# Redesigning a minibinder, side chain by side chain

The target is an archaeal formylmethanofuran dehydrogenase subunit E domain-containing protein.

Target sequence: MDHQEGKCRYTGMDKEYTIEDLAAFHGHLGPYIVLGYMIGRYARKNLCSDPFQMKAEVFCQDKPPQSCLADGVQIGSGCTLGKRNIRIVPSNEIRCHFAAGERELVIIPRPIAFTSESGKEHDLLIEQLAEKMYRMADTDLFTADLRPDWDHG

Starting binder sequence: GHHLSAEEIVDELIRRFQPSDDISVPVIFTLFAAKYRREVREGGEDLTSPEDLRRIFREMMEEQREFIESFFSEEELEEAERQFEAFVEALAQQ

Predicted starting complex, target first:
């Protein structure tokens, strides 16, 4: 809690990542890394702002494209493979579970399903959709169930 | 012009609509372009009339209805429809 007082300049930094930052980390821009970023950012703001005190479980298919969700969750939440506080849980249904002490947050994204051919149009479409998702409100992207609910709004 | 190939129609549509404050129109148009290329590949390159383009657009909107309704507001969809029709009308005038 107070280990951040005084002289550490880099502990507890909170940065908004741009689309370019996400793409540079991931190697391209797609819907799942952006969705994961938005989900992870939500968890950091609403469940636990200290990523050393939070644990994340990403339920998804354990292969691309769905597993790209975990890259986004790492960036947004600060739960990372190196800190051993994030993991993929193989699942046919996508959801993200966060825990901090006795508090829990369950996030269920809205489905991303469309029909497209491979090739230029598909690659352009996933990039455009990712950019749209980055600009959307959280309530348009996923539902969130925070427990126990100490915010009555 | 009015003699654009199917590929030129797609290229013109994509070139015409760049990302802006409203990214929704480009997404809708790219969905159209993907369906249009499928139709041309399967049905032949003579699908270039305004009526063909309008039909394919309506079919794309219906095929993608669940996705579109979850990610786009009515205002966004109305704007995309207006811009698509303007695009078709501009092609017909060439």

All structures and binding outcomes here are computed predictions, and none comes from an experiment.

1. Suppose the binder takes Phe71→Leu. Is binding predicted to drop? Yes, sharply, so the starting design stays. From the binder's third helix, Phe71 rests against the target's Leu129, Met133 and Met136, while its backbone hydrogen-bonds to Lys132. Leucine keeps only Leu129, and polar links from the binder's Ser24, Arg41 and Gln64 disappear too. Both side chains are hydrophobic, but the smaller one probably cannot span this greasy patch as the ring does.

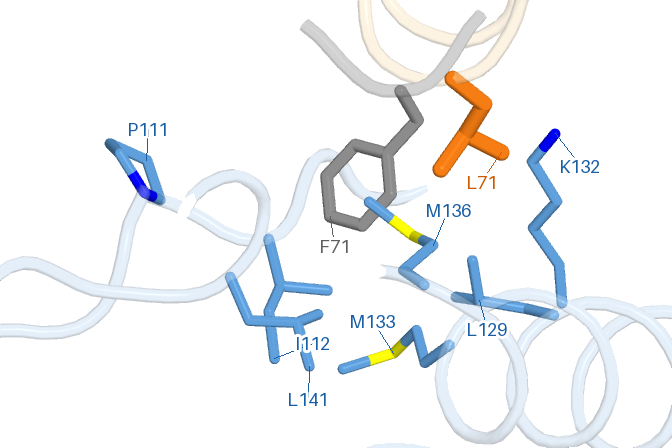
Phe71→Leu is shown by the target's Leu129, Met133 and Met136, with the old side chain gray, the new one orange and target residues blue. These views use one predicted model apiece and draw its polar contacts as dashes; some don't hold up in repeat predictions, and the text doesn't count them.

2. Set Asp21→Asn against the best design so far: which binds more strongly? The starting design is predicted to, and it is kept. Asp21, in a binder loop, only grazes the target's Arg135, and asparagine finds no steady partner. The binder's Gln64 also loses its hydrogen bond, and Phe67 leaves the target's Phe114. A negative charge near arginine may be useful even without close contact.

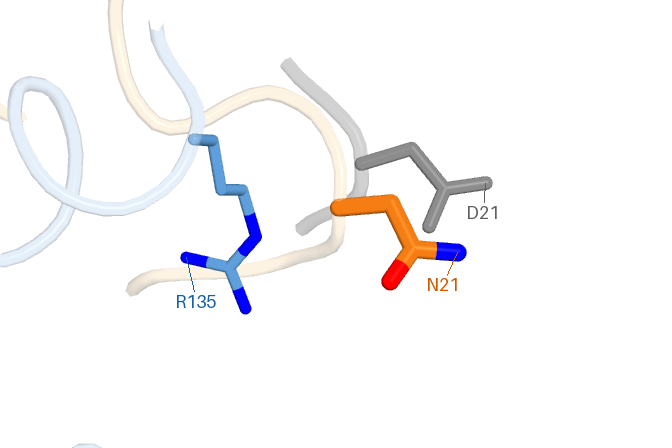
Asp21→Asn appears beside the target's Arg135.

3. Which way does affinity move with Arg37→Tyr + Phe71→Trp? In the prediction it stays about level, and neither change is adopted. Tryptophan leaves the target's Leu129 but keeps Met133 and Met136, reaches Arg110, Pro111, Ile112 and Leu141, and hydrogen-bonds to the Pro111 backbone. In the binder's second helix, tyrosine gives up Arg37's salt bridge to the target's Glu121. A gain may be cancelling a loss, though neither change is tested alone.

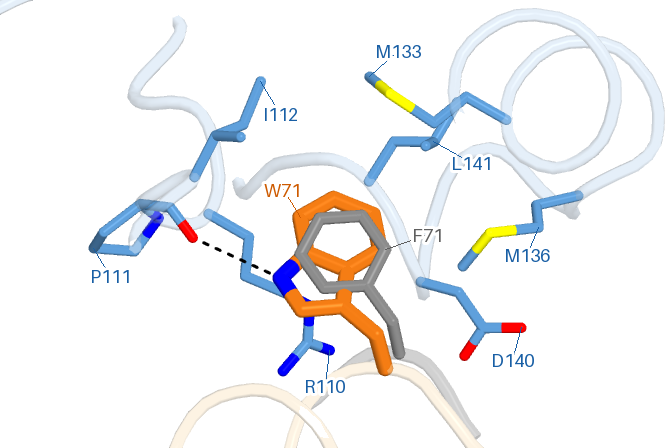
Phe71→Trp is drawn among the target's Arg110, Pro111, Ile112, Met133, Met136 and Leu141.

4. True or false: Pro19→Arg would boost affinity. False; predicted affinity falls steeply, and proline stays. This binder loop residue has no steady target contact to lose, and the variant cannot be placed reliably on the target, so contacts do not explain the result. Proline's rigidity may help shape the loop, or a new positive charge may be unwelcome near the target's Arg135.

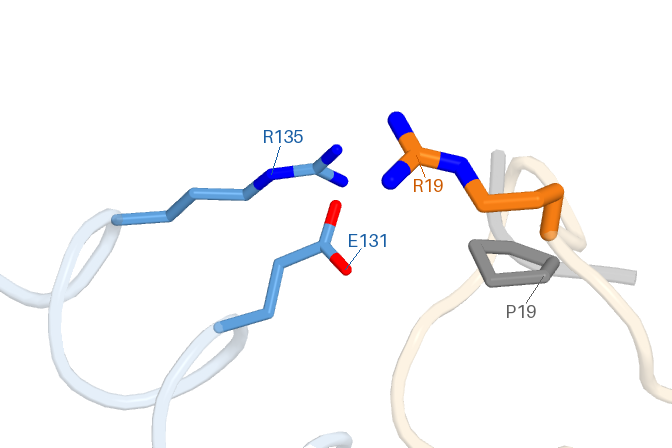
Pro19→Arg is overlaid on the earlier design's pose, near the target's Glu131 and Arg135.

5. Does Arg38→Gln + Phe72→Ile make this a weaker binder? Yes, it is predicted to be weaker, and the pair is dropped. Arg38, in the binder's second helix, lies against the target's Glu117, which neutral glutamine hardly reaches. At loop position 72, isoleucine still meets the target's Lys132, while the binder's Ile23 slips off Glu131 of the target. The lost charge, the lost ring or both could be responsible.

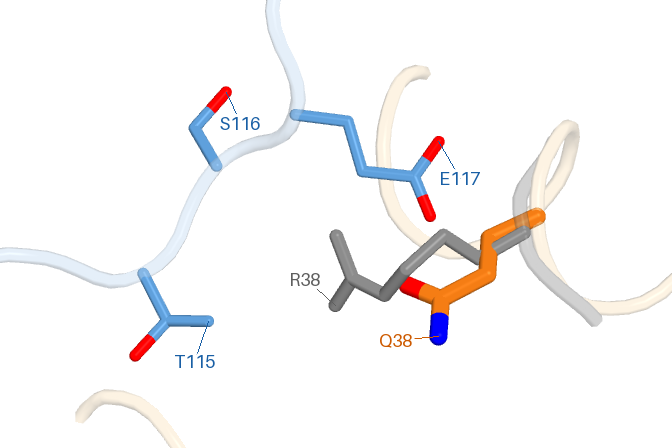
Arg38→Gln is shown with the target's Thr115, Ser116 and Glu117.

6. Would you expect Arg41→Met + Phe72→Glu to make the binder stick better? Predicted binding is much worse, so neither is kept. Before the changes, Arg41 in the binder's second helix forms a salt bridge with the target's Glu117, and Phe72 leans on the target's Lys132. Afterwards there is no trustworthy bound arrangement to inspect. Methionine cannot form that bridge, and glutamate lacks the ring's nonpolar surface, but their effects cannot be separated.

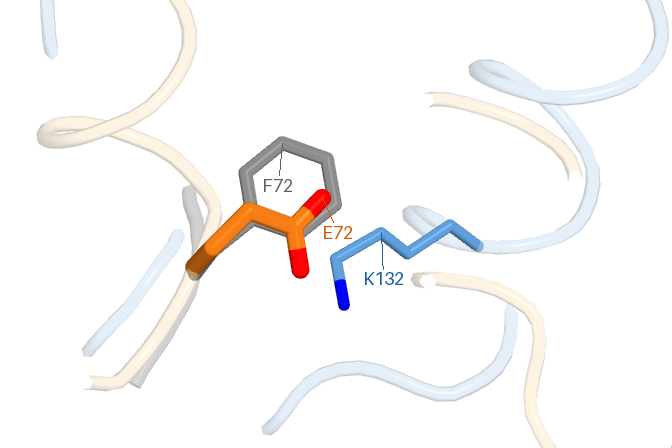
Phe72→Glu appears next to the target's Lys132.

7. Assume Ser20→Gln + Phe71→Leu is introduced. Is binding predicted to drop? Yes, by a lot, and the starting design stands. The binder's loop residue Ser20 originally just brushes the target's Arg135, while Phe71 covers the target's methionine patch. The variant's position on the target is too uncertain to read new contacts. Leucine alone is very costly in step 1 and could account for this result, which leaves glutamine's effect unknown.

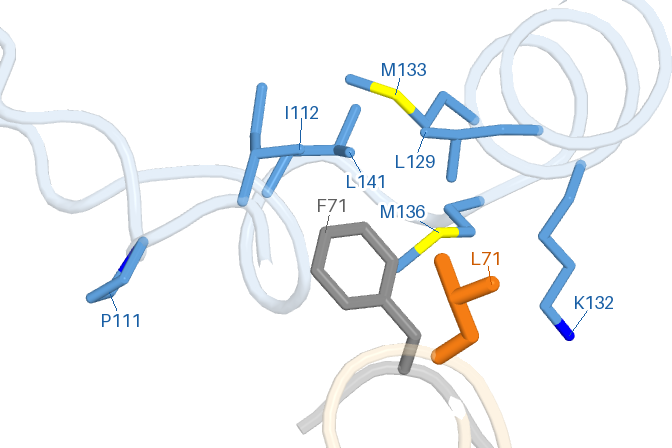
Phe71→Leu is drawn with the target's Leu129, Lys132, Met133 and Met136.

8. Rank Ile23→His against the best design so far: which binds more strongly? Neither; they look equivalent in the prediction, and isoleucine stays. Early in the binder's second helix, Ile23 touches the target's Glu131 and Lys132. Histidine keeps Lys132 and trades Glu131 for packing and a hydrogen bond with Arg135. Elsewhere, the binder's Pro26 meets the target's Gln128, but the binder's Glu42 comes near the target's like-charged Glu117. These exchanges seem to balance.

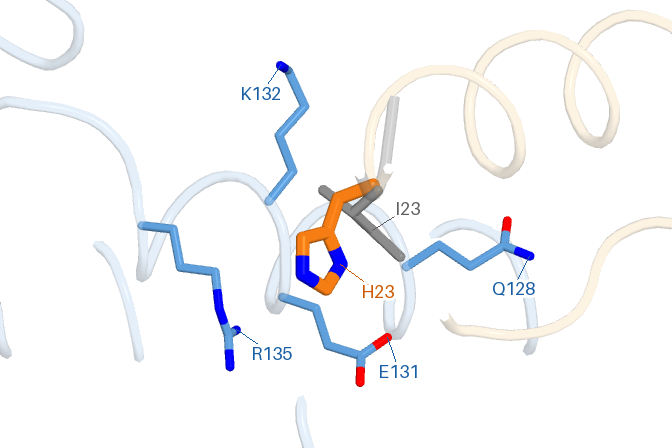
Ile23→His is shown among the target's Gln128, Glu131, Lys132 and Arg135.

9. In which direction does affinity move with Ala34→Val? Upward, according to the prediction, and this becomes the best design so far. Alanine, in the binder's second helix, touches only the target's Glu121. Valine holds that contact and extends to Ser116, and the binder's Phe71 picks up the target's Arg110. The extra methyl groups probably fill space that alanine leaves empty. Even polar target residues offer carbon atoms to pack against.

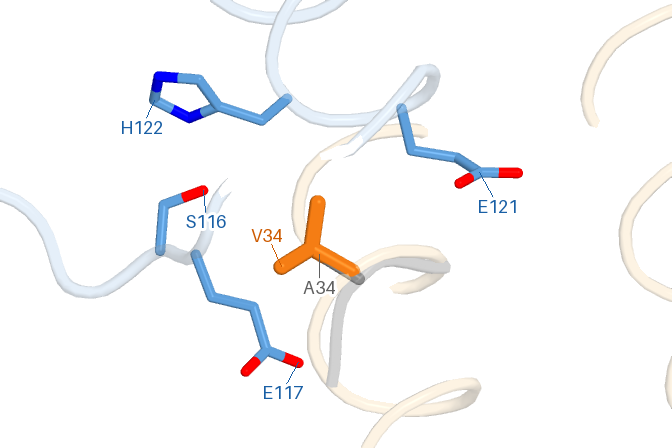
Ala34→Val appears with the target's Ser116, Glu117, Glu121 and His122.

10. True or false: adding Gln64→Asn would raise affinity. True; computed affinity rises, and Asn64 is carried forward with Val34. From the binder's third helix, glutamine packs against the target's Phe114 and Thr115 and hydrogen-bonds to the Thr115 backbone. Asparagine, one carbon shorter, gives up the Thr115 packing but preserves the rest. The binder's Leu31 now reaches Phe114 too, suggesting that the shorter amide lets the surfaces settle together more neatly.

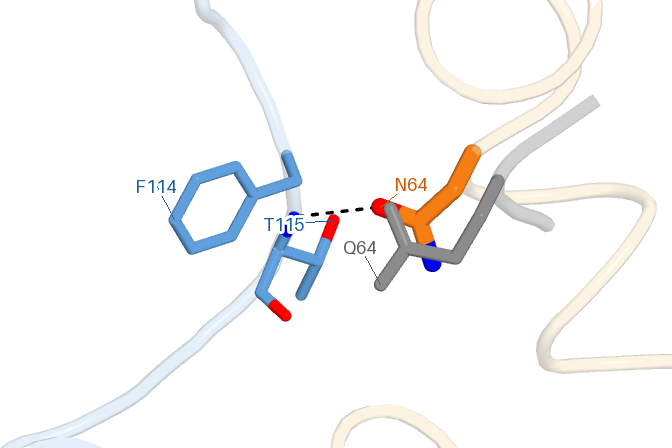
Gln64→Asn is drawn beside the target's Phe114 and Thr115.

11. Does Val10→Ile + Ser70→Asn weaken the binder? No, it is predicted to bind more strongly, and both changes join the best design so far. In the binder's first helix, isoleucine touches the target's Glu121 just as valine does. In the third, Ser70 only skims the target's Arg110 and Asp140, whereas asparagine settles against Arg110. The backbone of the binder's Ser20 and Asp21 also gains hydrogen bonds to the target's Arg135. These additions plausibly help, but neither change can take the credit alone.

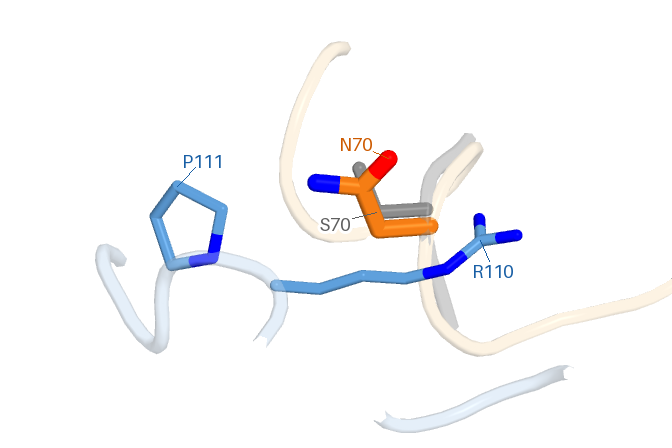
Ser70→Asn is shown near the target's Arg110 and Pro111.

12. What is your view of Arg38→Lys: does it make the binder stick better? No, modelled binding stays roughly where it is, and arginine is retained. Both side chains reach from the binder's second helix to the target's Glu117, and no other contact shifts. Lysine is also long and positively charged, which may be all this acidic neighbor requires.

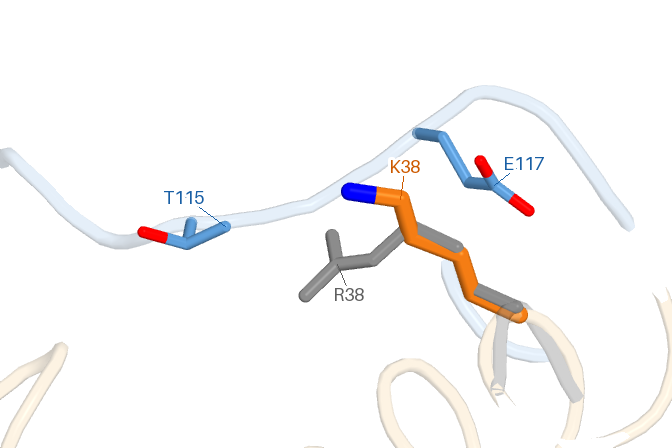
Arg38→Lys appears alongside the target's Thr115 and Glu117.

13. Suppose Lys35→Phe is made. Is binding predicted to drop? No, it is predicted to stay about level, and the change is not kept. Lys35, in the binder's second helix, has no steady partner, while phenylalanine lies against the target's Thr115. The binder's Val34 and Glu63 gain contacts nearby, but its Arg37 and Phe67 lose packing with the target's Glu121 and Ala113, respectively. The ring seems to redistribute contact without improving the overall fit.

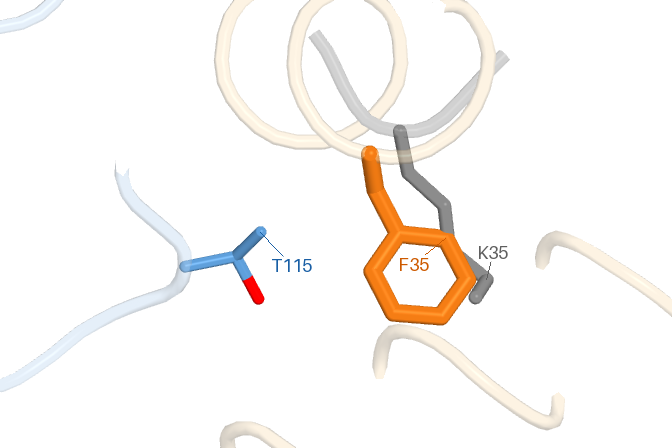
Lys35→Phe is drawn next to the target's Thr115.

14. Which binds more strongly, the Val27→Ile variant or the best design so far? The existing design is predicted to, so valine stays. In the binder's second helix, Val27 sits against the target's Gln128 and Lys132, and isoleucine adds Leu129. However, the binder's Pro19 loses the target's Gln128, and its Asp21 and Ile23 lose their links to the target's Arg135. Extra bulk in an already snug spot may push the neighboring loop away.

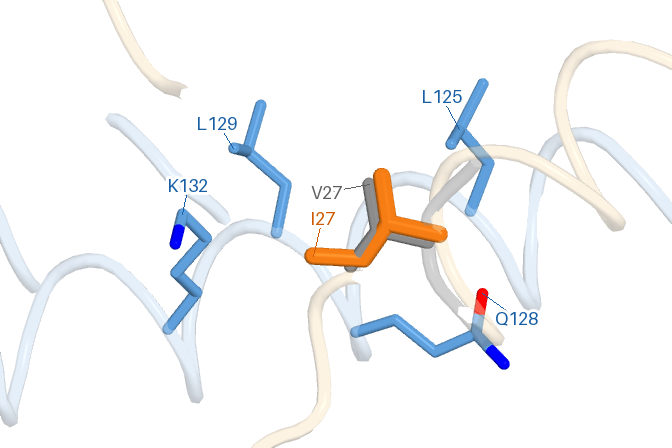
Val27→Ile is shown among the target's Leu125, Gln128, Leu129 and Lys132.

15. Where does affinity go with Val27→Ile + Thr30→Ala? Downward in the prediction, and both changes are set aside. Isoleucine again reaches the target's Leu129. One helical turn along the binder, Thr30 packs against the target's Leu124 and Leu125 and hydrogen-bonds to Gln128, whereas alanine retains only Leu125. The binder's Ile10, Ile14 and Pro19 lose contacts as its Phe17 and Ala33 gain some. Shrinking this neighbor does not rescue isoleucine, though alanine's own cost is unclear.

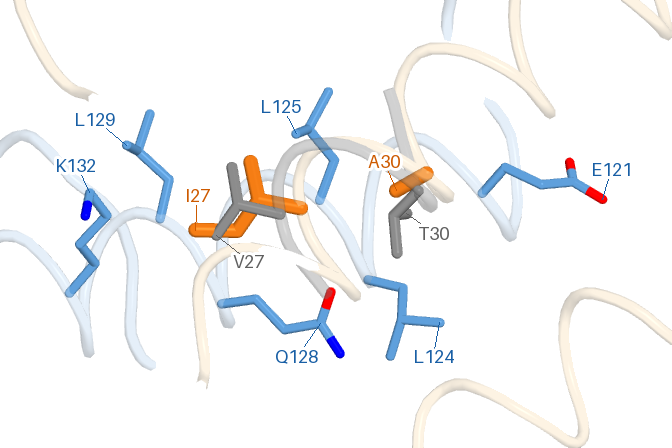
Val27→Ile + Thr30→Ala appears with the target's Leu124, Leu125, Gln128 and Leu129.

16. True or false: Phe72→Leu would improve affinity. False; predicted affinity drops heavily, and phenylalanine remains. Either residue in this binder loop touches the target's Lys132, so the local contact does not explain the gap. Farther off, the binder's Pro19, Ile23 and Val27 lose packing with the target's Gln128, Arg135 and Lys132, respectively. A flat aromatic face may suit lysine better, or the ring may brace the binder's own fold.

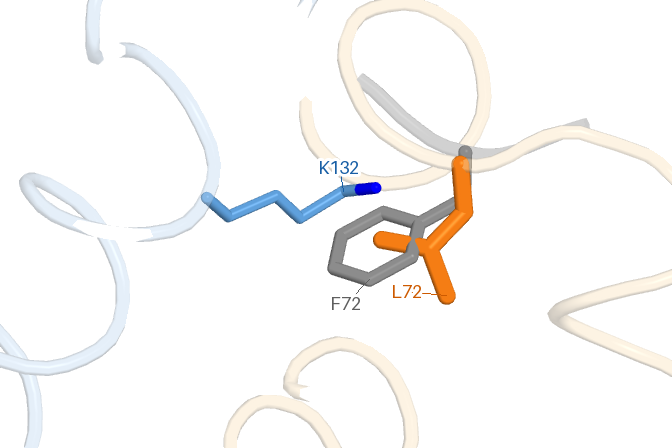
Phe72→Leu is drawn beside the target's Lys132.

17. Does Thr30→Asn make for a weaker binder? Yes, binding is expected to weaken, and threonine is kept. Asparagine in the binder's second helix preserves the hydrogen bond to the target's Gln128 and the packing with Leu125, but lets go of Leu124. The binder's Ser20 and Val27 also lose their hold on the target's Arg135 and Lys132, respectively. Threonine probably fits because it offers both a hydroxyl for glutamine and a methyl for the leucines.

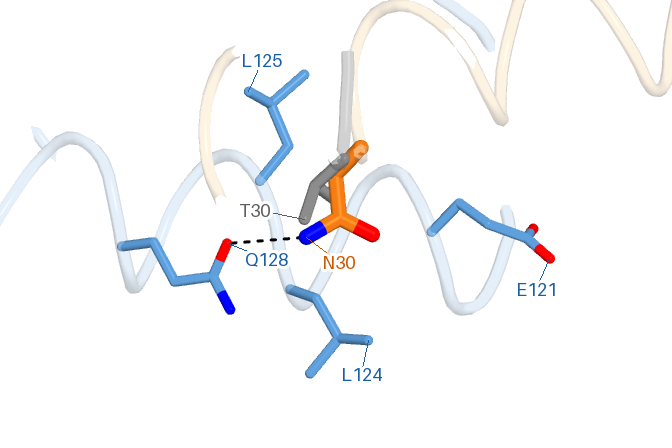
Thr30→Asn is shown with the target's Glu121, Leu124, Leu125 and Gln128.

The best design overall comes from step 11. It carries Val10→Ile + Ala34→Val + Gln64→Asn + Ser70→Asn and is predicted to bind far better than the starting design, with a confidently modelled interface.

Final binder sequence: GHHLSAEEIIDELIRRFQPSDDISVPVIFTLFAVKYRREVREGGEDLTSPEDLRRIFREMMEENREFIENFFSEEELEEAERQFEAFVEALAQQ

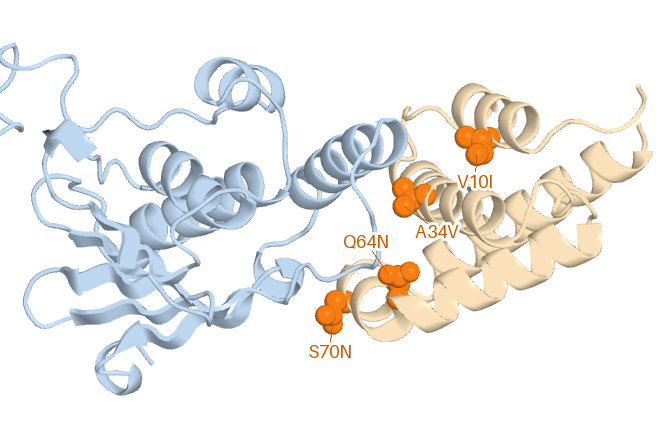
The whole final complex is shown with the target pale blue, the binder pale orange and the side chains that differ from the start as orange spheres.

So what does this target want from a binder? The predictions favor aromatic rings at binder positions 71 and 72, the first covering the target's hydrophobic patch around Met133 and Met136, the second lying against its Lys132. Every variant lacking either ring fares worse. Along the binder's second helix, they favor compact, branched side chains: Val27 by the target's Gln128 and Lys132, Thr30 across its Leu124, Leu125 and Gln128, and Val34 between its Ser116 and Glu121.

Among polar residues, the predictions favor a short amide at binder position 64, hydrogen-bonded to the backbone of the target's Thr115. The binder's Asn70, against the target's Arg110, is favored in combination with Ile10. Positive side chains at binder positions 37, 38 and 41 complement the target's Glu117 and Glu121, although those charges are only ever removed alongside another change. The binder loop near the target's Arg135 does best with Pro19 and Asp21 left in place.

The predictions tolerate histidine at binder position 23, phenylalanine at 35 and lysine at 38, without rewarding them. They argue against leucine at 71 or 72, isoleucine at 27, asparagine at 21 or 30, and arginine at 19. A larger side chain seems to help only where there is room for it and the surrounding contacts survive.